User: Which surface does this 75-residue minibinder cover on its target, a phosphotyrosine protein phosphatase I domain-containing protein from Trebouxiophyceae?

Target: MPSRVQASNPAVSLQLGRCQSDTAFRKSAHSSKSHRAVGIVPRAQDKAAEQHVPEHKVLFVCLGNICRSPSAEAVFKDVVKRAGLLSSFHIDSCGTGGGNENWFTKDGWSYHMGYPADDRMISHAAKRNIELTSKSRPLVAQDMIDYDYIIAMDADNVAQIQLAADHWIVNMPESVPRDYRKKVKLMTSFLRSPKYKDKYDEVPDPYFGGEKGFELVLDLLDDACEGLLADIQPRGSKPLVA

Starting binder: LKGLSPAGKKEEIARRRALKYMYKLKIFGLEHTINQLMLEQAQYPPGGRESQAIERQIQRAEAEHARYMALLHAV

Co-folded model of the target and the binder:
């Protein structure tokens, strides 16, 4: 990964160059804006959202929202879709500021805001027919209200969620539920395979490592997302062994 | 590590975790700084005085980035 711009990450260098000339998702956001004529090609989720409130709202959280949590979002969408339950779920991902110490404060902001997932993570996921479509954003106070499940990738994510939520409780009275901690779980707590569940207590951050880290992340997420669905919808989930 | 009690191993693991976390934050902050400097540099003629001054700032940030990457991998 010896890029001049990003010594450890050629994906960021590629994104920067591509953003100048072929940032389709940024440039064409307005070409699809037909505020009044939305019913041309209705997606099932769009129709359900207009007339049906999803029963379960799931948010995946990591540091930068460029590797682990975008992958968790996409993998869980695939798991839920294959179970025939996609209309019952609202699934998103976000980050804990991407390195900005004050990301959750009034004057704070998140590194990588608006960026797509890391190109290496996209490439590895695509080999498994998983498309990462998210754009990086920080966790916000409204997320602590809206989501039923807030799934962190590691203990540092949990600590940052707690710092942010406690700050918001103090500075935005009646916004964040005081019992928000009941919603916060580690992704690895849903691992079911004996191969993984006694070996991994966190989803490792692949950003700073070699290629095997991205495959490990996807392997852990495949197993844990099945366990998460089983936890949320025991009657609608498939048995562990299929 | 070896020779440490169970409590001593737990404390050392926690210390290394905190150190790795701090290094990761430094690296991400430097990557952001480099990207911002490159965007600023693009507003000036290539090879001009302003572009070259910004280039030196980028090179310093890249050197510090490499240093923190080495520190992270050594933990």
């Amino acid at each position: 990964m010896p890029s001049r711009v990003q010594a450890s990450n050629p994906a960021v260098s590629l994104q920067l160059g591509r953003c100048q000339s072929d940032t389709a998702f940024r440039k064409s956001a307005h070409s699809s804006k037909s505020h009044r004529a939305v019913g041309i090609v209705p997606r099932a989720q769009d129709k359900a959202a207009e007339q049906h409130v999803p029963e379960h709202k799931v948010l995946f959280v990591c540091l930068g929202n460029i590797c682990r949590s975008p992958s968790a979002e996409a993998v869980f969408k695939d798991v839920v879709k294959r179970a025939g339950l996609l209309s019952s779920f609202h699934i998103d991902s976000c980050g804990t500021g991407g390195g900005n110490e004050n990301w959750f404060t009034k004057d704070g902001w998140s590194y990588h805001m608006g960026y797509p997932a890391d190109d290496r993570m996209i490439s590895h996921a695509a080999k498994r027919n998983i498309e990462l479509t998210s754009k990086s954003r920080p966790l916000v106070a409204q997320d602590m209200i809206d989501y039923d499940y807030i799934i962190a990738m590691d203990a540092d994510n949990v600590a940052q969620i707690q710092l942010a939520a406690d700050h918001w409780i103090v500075n935005m009275p009646e916004s964040v539920p005081r019992d928000y901690r009941k919603k916060v779980k580690l992704m690895t707590s849903f691992l079911r395979s004996p191969k993984y569940k006694d070996k991994y207590d966190e989803v490792p951050d692949p950003y700073f490592g070699g290629e095997k880290g991205f495959e490990l992340v996807l392997d852990l997420l495949d197993d844990a997302c099945e366990g998460l669905l089983a936890d949320i919808q025991p009657r609608g989930s498939k048995p562990l062994v299929a | 590590l070896k020779g440490l009690s169970p409590a001593g191993k737990k404390e050392e693991i926690a210390r290394r975790r905190a150190l790795k976390y701090m290094y990761k934050l430094k690296i991400f902050g430097l990557e952001h700084t480099i990207n911002q400097l490159m965007l600023e540099q693009a507003q000036y003629p290539p090879g001009g005085r302003e572009s070259q001054a910004i280039e030196r700032q980028i090179q310093r940030a890249e050197a510090e980035h490499a240093r923190y990457m080495a520190l992270l991998h050594a933990v």

Model: It covers mostly loops, including an aromatic patch around target Y111, Y207 and F208, along with acidic D156 and the N-terminal segment. All structures and binding effects here are computed estimates, untested by experiment.

User: On binder helix 1, R17 forms salt bridges with target D156 and E202, and H32 touches target W109 and Y111. Say whether R17Y+H32V hurts or helps binding.

Model: It hurts predicted binding badly, leaving no reliable pose. Losing both the charge pairing and the ring contacts may explain this.

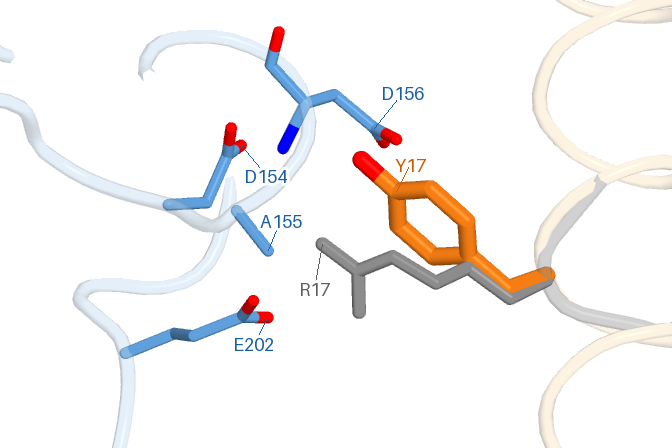
R17Y is overlaid on the parent's pose, old side chain gray and new orange, with target D156 and E202 in blue. Dashes in these pictures mark polar contacts in a single prediction; only those that persist from model to model count as bonds in the text.

User: Binder M22 on helix 1 and R60 on helix 2 lack steady target contacts. Does the M22E+R60E variant bind less or more avidly?

Model: About equally avidly, by prediction. The pose shifts, but neither glutamate engages the target, so the parent sequence stays.

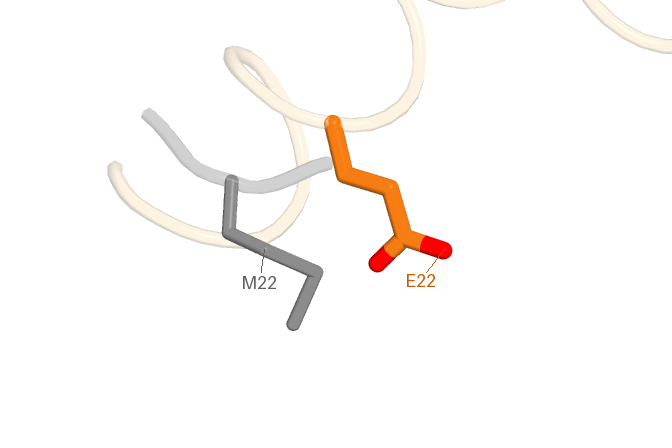
M22E is shown with no target residue near enough to draw.

User: Binder Y21 rests against target D156, and M69, on helix 2, against target S8 and F208. Would dropping Y21D+M69Y mean missing a better binder?

Model: No, drop it; predicted binding declines steeply, with no dependable pose. Aspartate may repel target D156, though the bulkier tyrosine could also contribute.

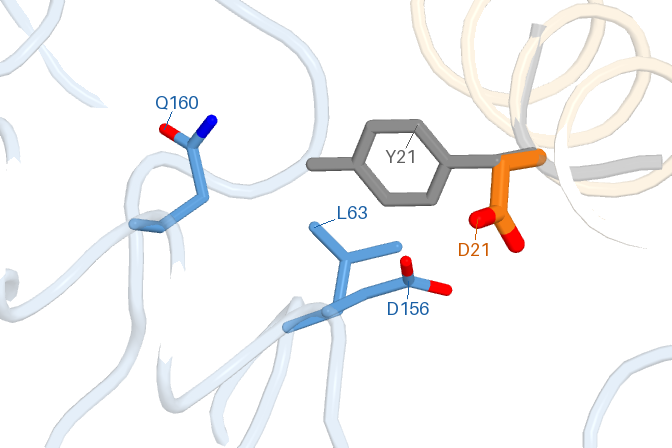
Y21D is overlaid on the parent's pose near target L63, D156 and Q160.

User: Y21R+M38E changes that same tyrosine and helix 1's M38, which touches target V5 and L16. Is binding gained or reduced?

Model: Gained, in the model, making this the parent sequence. Binder R21 forms a salt bridge with target D156 and hydrogen bonds to target Q160 and the T96 and N100 backbones. Binder E38 pairs with target R4. As the pose shifts, binder K24 gains a salt bridge to target D205, while binder R17 loses its bridge to D156. Better charge matching probably helps, though neither mutation is isolated.

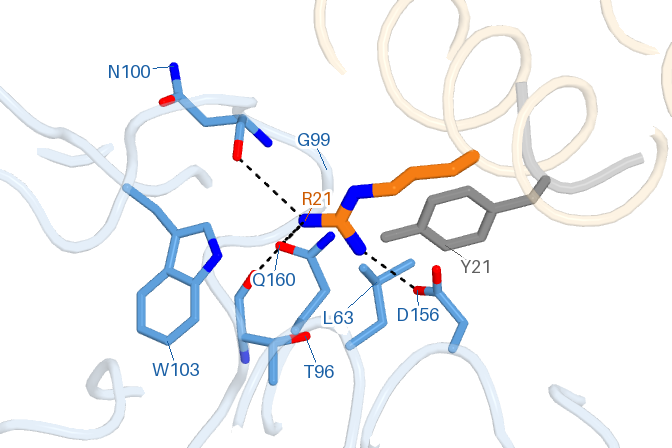
Y21R is shown with target T96, N100, D156 and Q160.

User: Binder E31 hydrogen-bonds to target Y207, H32 touches target Y111, and helix 2's E55 pairs with target R4. Does E31F+H32V+E55D hurt or help?

Model: It is predicted to hurt greatly, and no convincing pose emerges. Phenylalanine cannot keep that hydrogen bond, and aspartate may fall short of target R4.

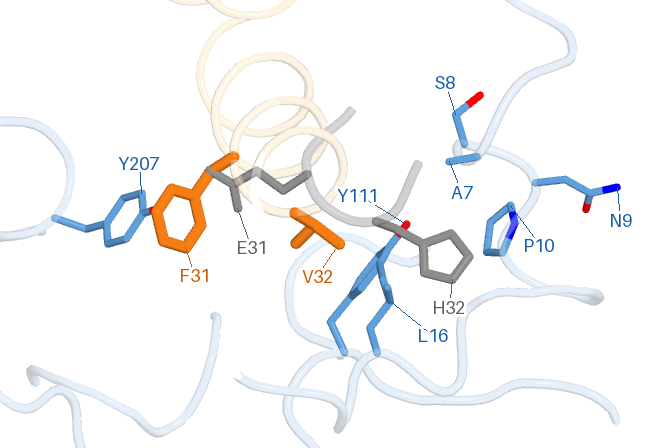
H32V and E31F are shown with target L16, Y111 and Y207.

User: Binder K24 pairs with target D205, L25 touches target G99, N100 and Y111, and E31 meets target V5 and Y207. Does K24Y+L25H+E31L bind less or more avidly than the parent sequence?

Model: Far less avidly, the model suggests, with no trustworthy placement. Removing a salt bridge and a hydrogen bond together is a plausible cause.

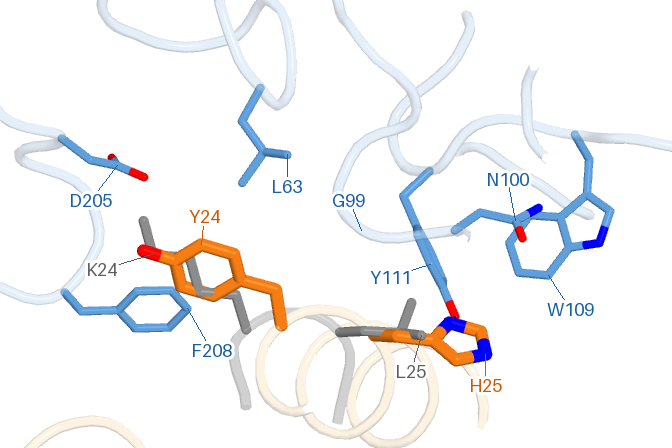
L25H and K24Y are shown with target G99, Y111, D205 and F208.

User: Binder I27 touches target F208, E31 bonds to target Y207, and helix 2's A66 meets target M1. I'm tempted to drop I27V+E31L+A66H. Would I miss a better binder?

Model: No; expected binding falls sharply, and the pose is uncertain. The lost hydrogen bond is again a suspect, alongside valine's shorter reach and histidine's bulk.

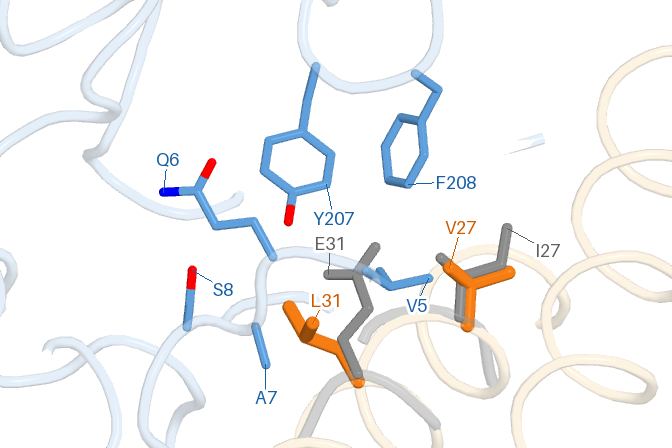
E31L and I27V are overlaid on the parent's pose near target V5, Y207 and F208.

User: Binder F28, on helix 1, sits among target L63, G98, Y111, H112, Y207 and F208, while helix 2's Q59 has no steady partner. Is binding gained or reduced with F28W+Q59E?

Model: Predicted binding is gained, and both mutations carry forward. In a shifted pose, binder W28 keeps the aromatic neighbors and reaches target G64, while binder E59 remains unengaged. The larger ring may fill this pocket better, though a charge effect from glutamate is also possible.

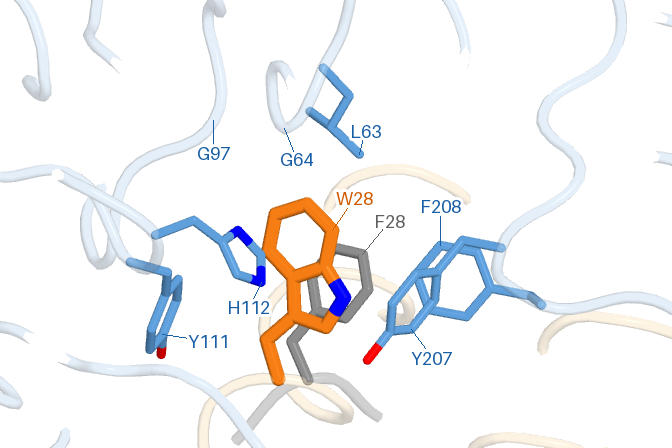
F28W is shown with target L63, G64, Y111, H112, Y207 and F208.

User: Binder R21 bonds with target T96, D156 and Q160, while binder E38 now lacks a lasting contact. Say whether R21K+E38R hurts or helps.

Model: It hurts severely in the prediction, giving no reliable pose. Lysine keeps the charge but probably cannot reproduce arginine's spread of hydrogen bonds. The accompanying charge reversal may also matter.

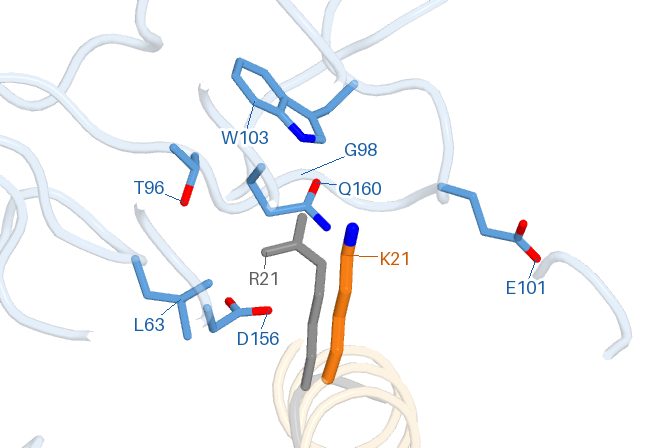
R21K is overlaid on the parent's pose near target T96, D156 and Q160.

User: On helix 1, I27 leans on target F208, while binder L30 and now H32 have no steady partners. Does I27W+L30E+H32Y bind less or more avidly?

Model: Much less avidly, as modeled, with no clear placement. Tryptophan might crowd target F208, but the three effects cannot be separated.

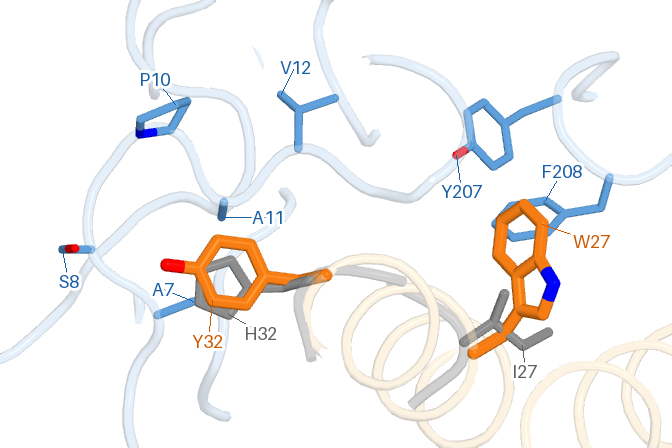
H32Y and I27W are overlaid on the parent's pose near target P10, Y207 and F208.

User: Binder R17 lies against target A155 and D156, and E31 bonds to target Y207. Would skipping R17K+E31D cost me a better binder?

Model: No, skip it; computed binding drops steeply, without a credible pose. Both charges are preserved, which suggests that side-chain length or shape matters at one or both sites.

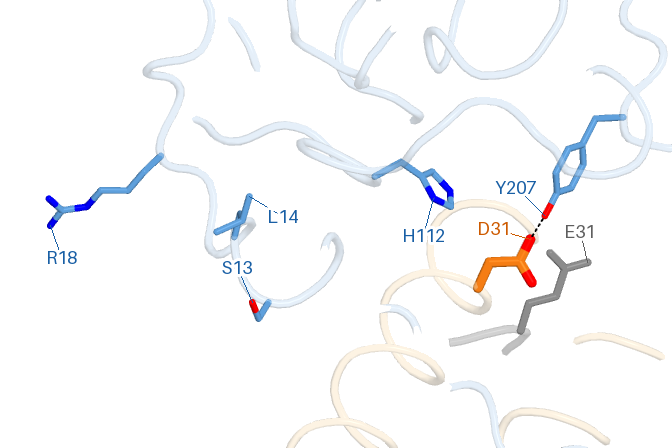
E31D is shown with target L14, H112 and Y207.

User: Binder L25 touches target G98, while H32 and N35, farther along helix 1, make no steady contact. Is binding gained or reduced with L25I+H32Y+N35H?

Model: Gained, by prediction, so this becomes the parent sequence. The pose shifts: binder I25 meets target G98 and G99, Y32 lies against target L14 and Y111, and H35 just grazes target L14. The added packing probably helps, though no single mutation can take credit. H32Y also appears in an earlier losing variant, so its companions seem to matter.

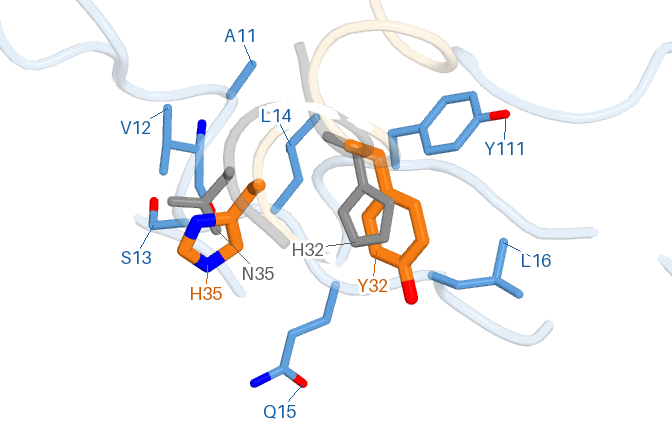
H32Y and N35H are shown with target L14, L16 and Y111.

User: Binder K24 pairs with target D205 and sits near target L63, R68 and F208, while Y32 touches target L14 and Y111. Does K24R+Y32M hurt or help?

Model: It hurts modeled binding greatly, leaving the pose unresolved. Arginine may fit poorly beside the positive target R68, and methionine gives up the ring's flat packing surface.

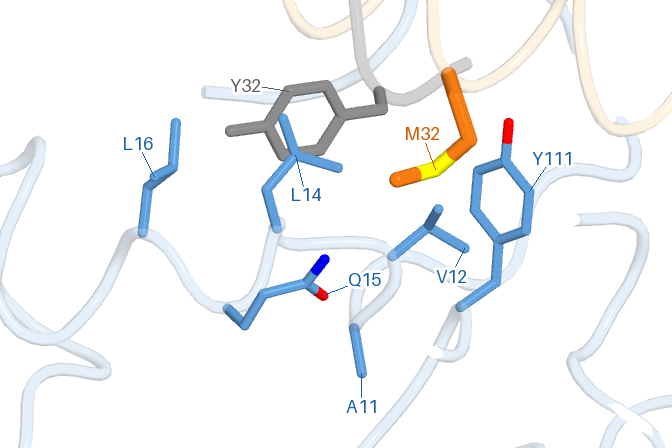
Y32M is shown with target L14, L16 and Y111.

User: Binder R17 touches target A155 and D156, and M69 touches target F208. Does R17K+M69G bind less or more avidly?

Model: Far less avidly, according to the model, with no dependable pose. Glycine removes a hydrophobic contact and may loosen helix 2. Both R17K variants fare badly, but neither isolates that mutation.

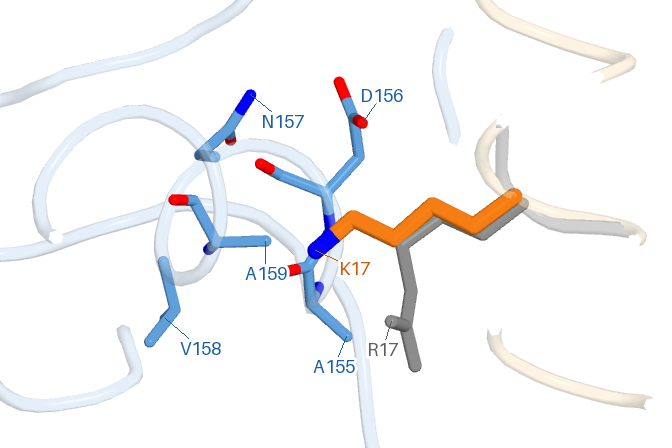
R17K is overlaid on the parent's pose near target A155 and D156.

User: Binder R21 still bonds with target T96, D156 and Q160, and helix 2's E62 rests against target R4. If I drop R21K+E62I, do I miss a better binder?

Model: No; predicted binding is far weaker, and placement is uncertain. Lysine may again break up arginine's hydrogen bonds, while isoleucine removes a negative charge near target R4.

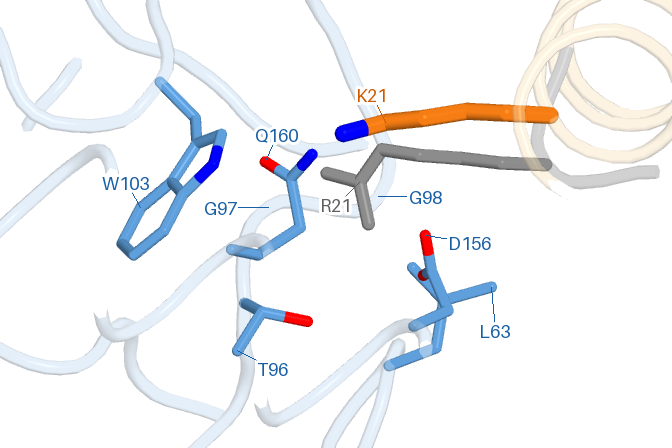
R21K is overlaid on the parent's pose near target T96, W103, D156 and Q160.

User: Binder W28 occupies the aromatic pocket, I34 touches target V5, and helix 2's H73 hydrogen-bonds to the target F208 backbone. Is binding gained or reduced with W28F+I34V+H73Q?

Model: Greatly reduced, in the prediction, with no convincing pose. Two smaller side chains may weaken packing, and glutamine may miss the backbone bond. Earlier parents dock with F28, so that reversion alone may not explain the result.

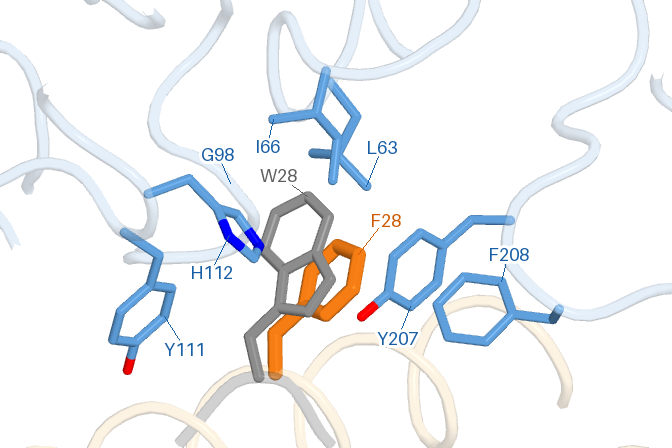
W28F is shown with target L63, Y111, H112, Y207 and F208.

User: Which design comes out best, and what does this target want from a binder?

Model: The best carries Y21R+L25I+F28W+H32Y+N35H+M38E+Q59E. It is predicted to bind far better than the start, with a confidently modeled interface.

Final binder: LKGLSPAGKKEEIARRRALKRMYKIKIWGLEYTIHQLELEQAQYPPGGRESQAIERQIERAEAEHARYMALLHAV

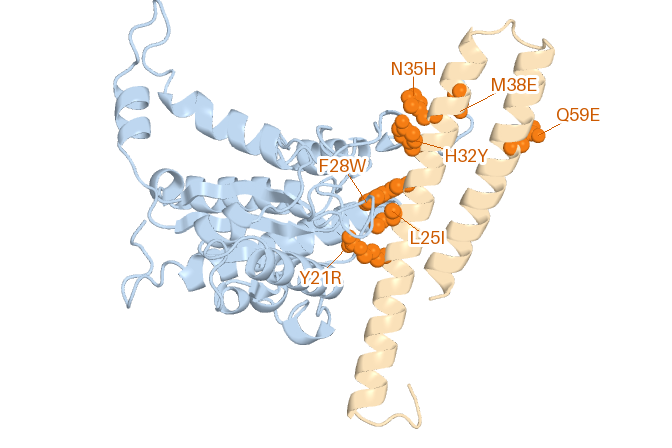
The final complex shows the target in pale blue, the binder in pale orange and the mutated side chains as orange spheres.

The predictions favor a large aromatic at binder position 28, among target L63, Y111, H112, Y207 and F208, and a tyrosine at 32 against target L14 and Y111. Around these, they favor well-matched polar groups: binder R17 and R21 near target D156, K24 at target D205, E31 at target Y207, and E55 and E62 beside target R4. Binder I25 packs against the target's glycine loop and I34 against target V5, while hydrophobic binder I27, M69 and L72 join H73 around target F208.

They disfavor variants that put an acid at binder position 21, replace E31, or resize the side chains around target F208. Even swaps that preserve charge deserve caution, although each of these lessons comes from mutations made in combination.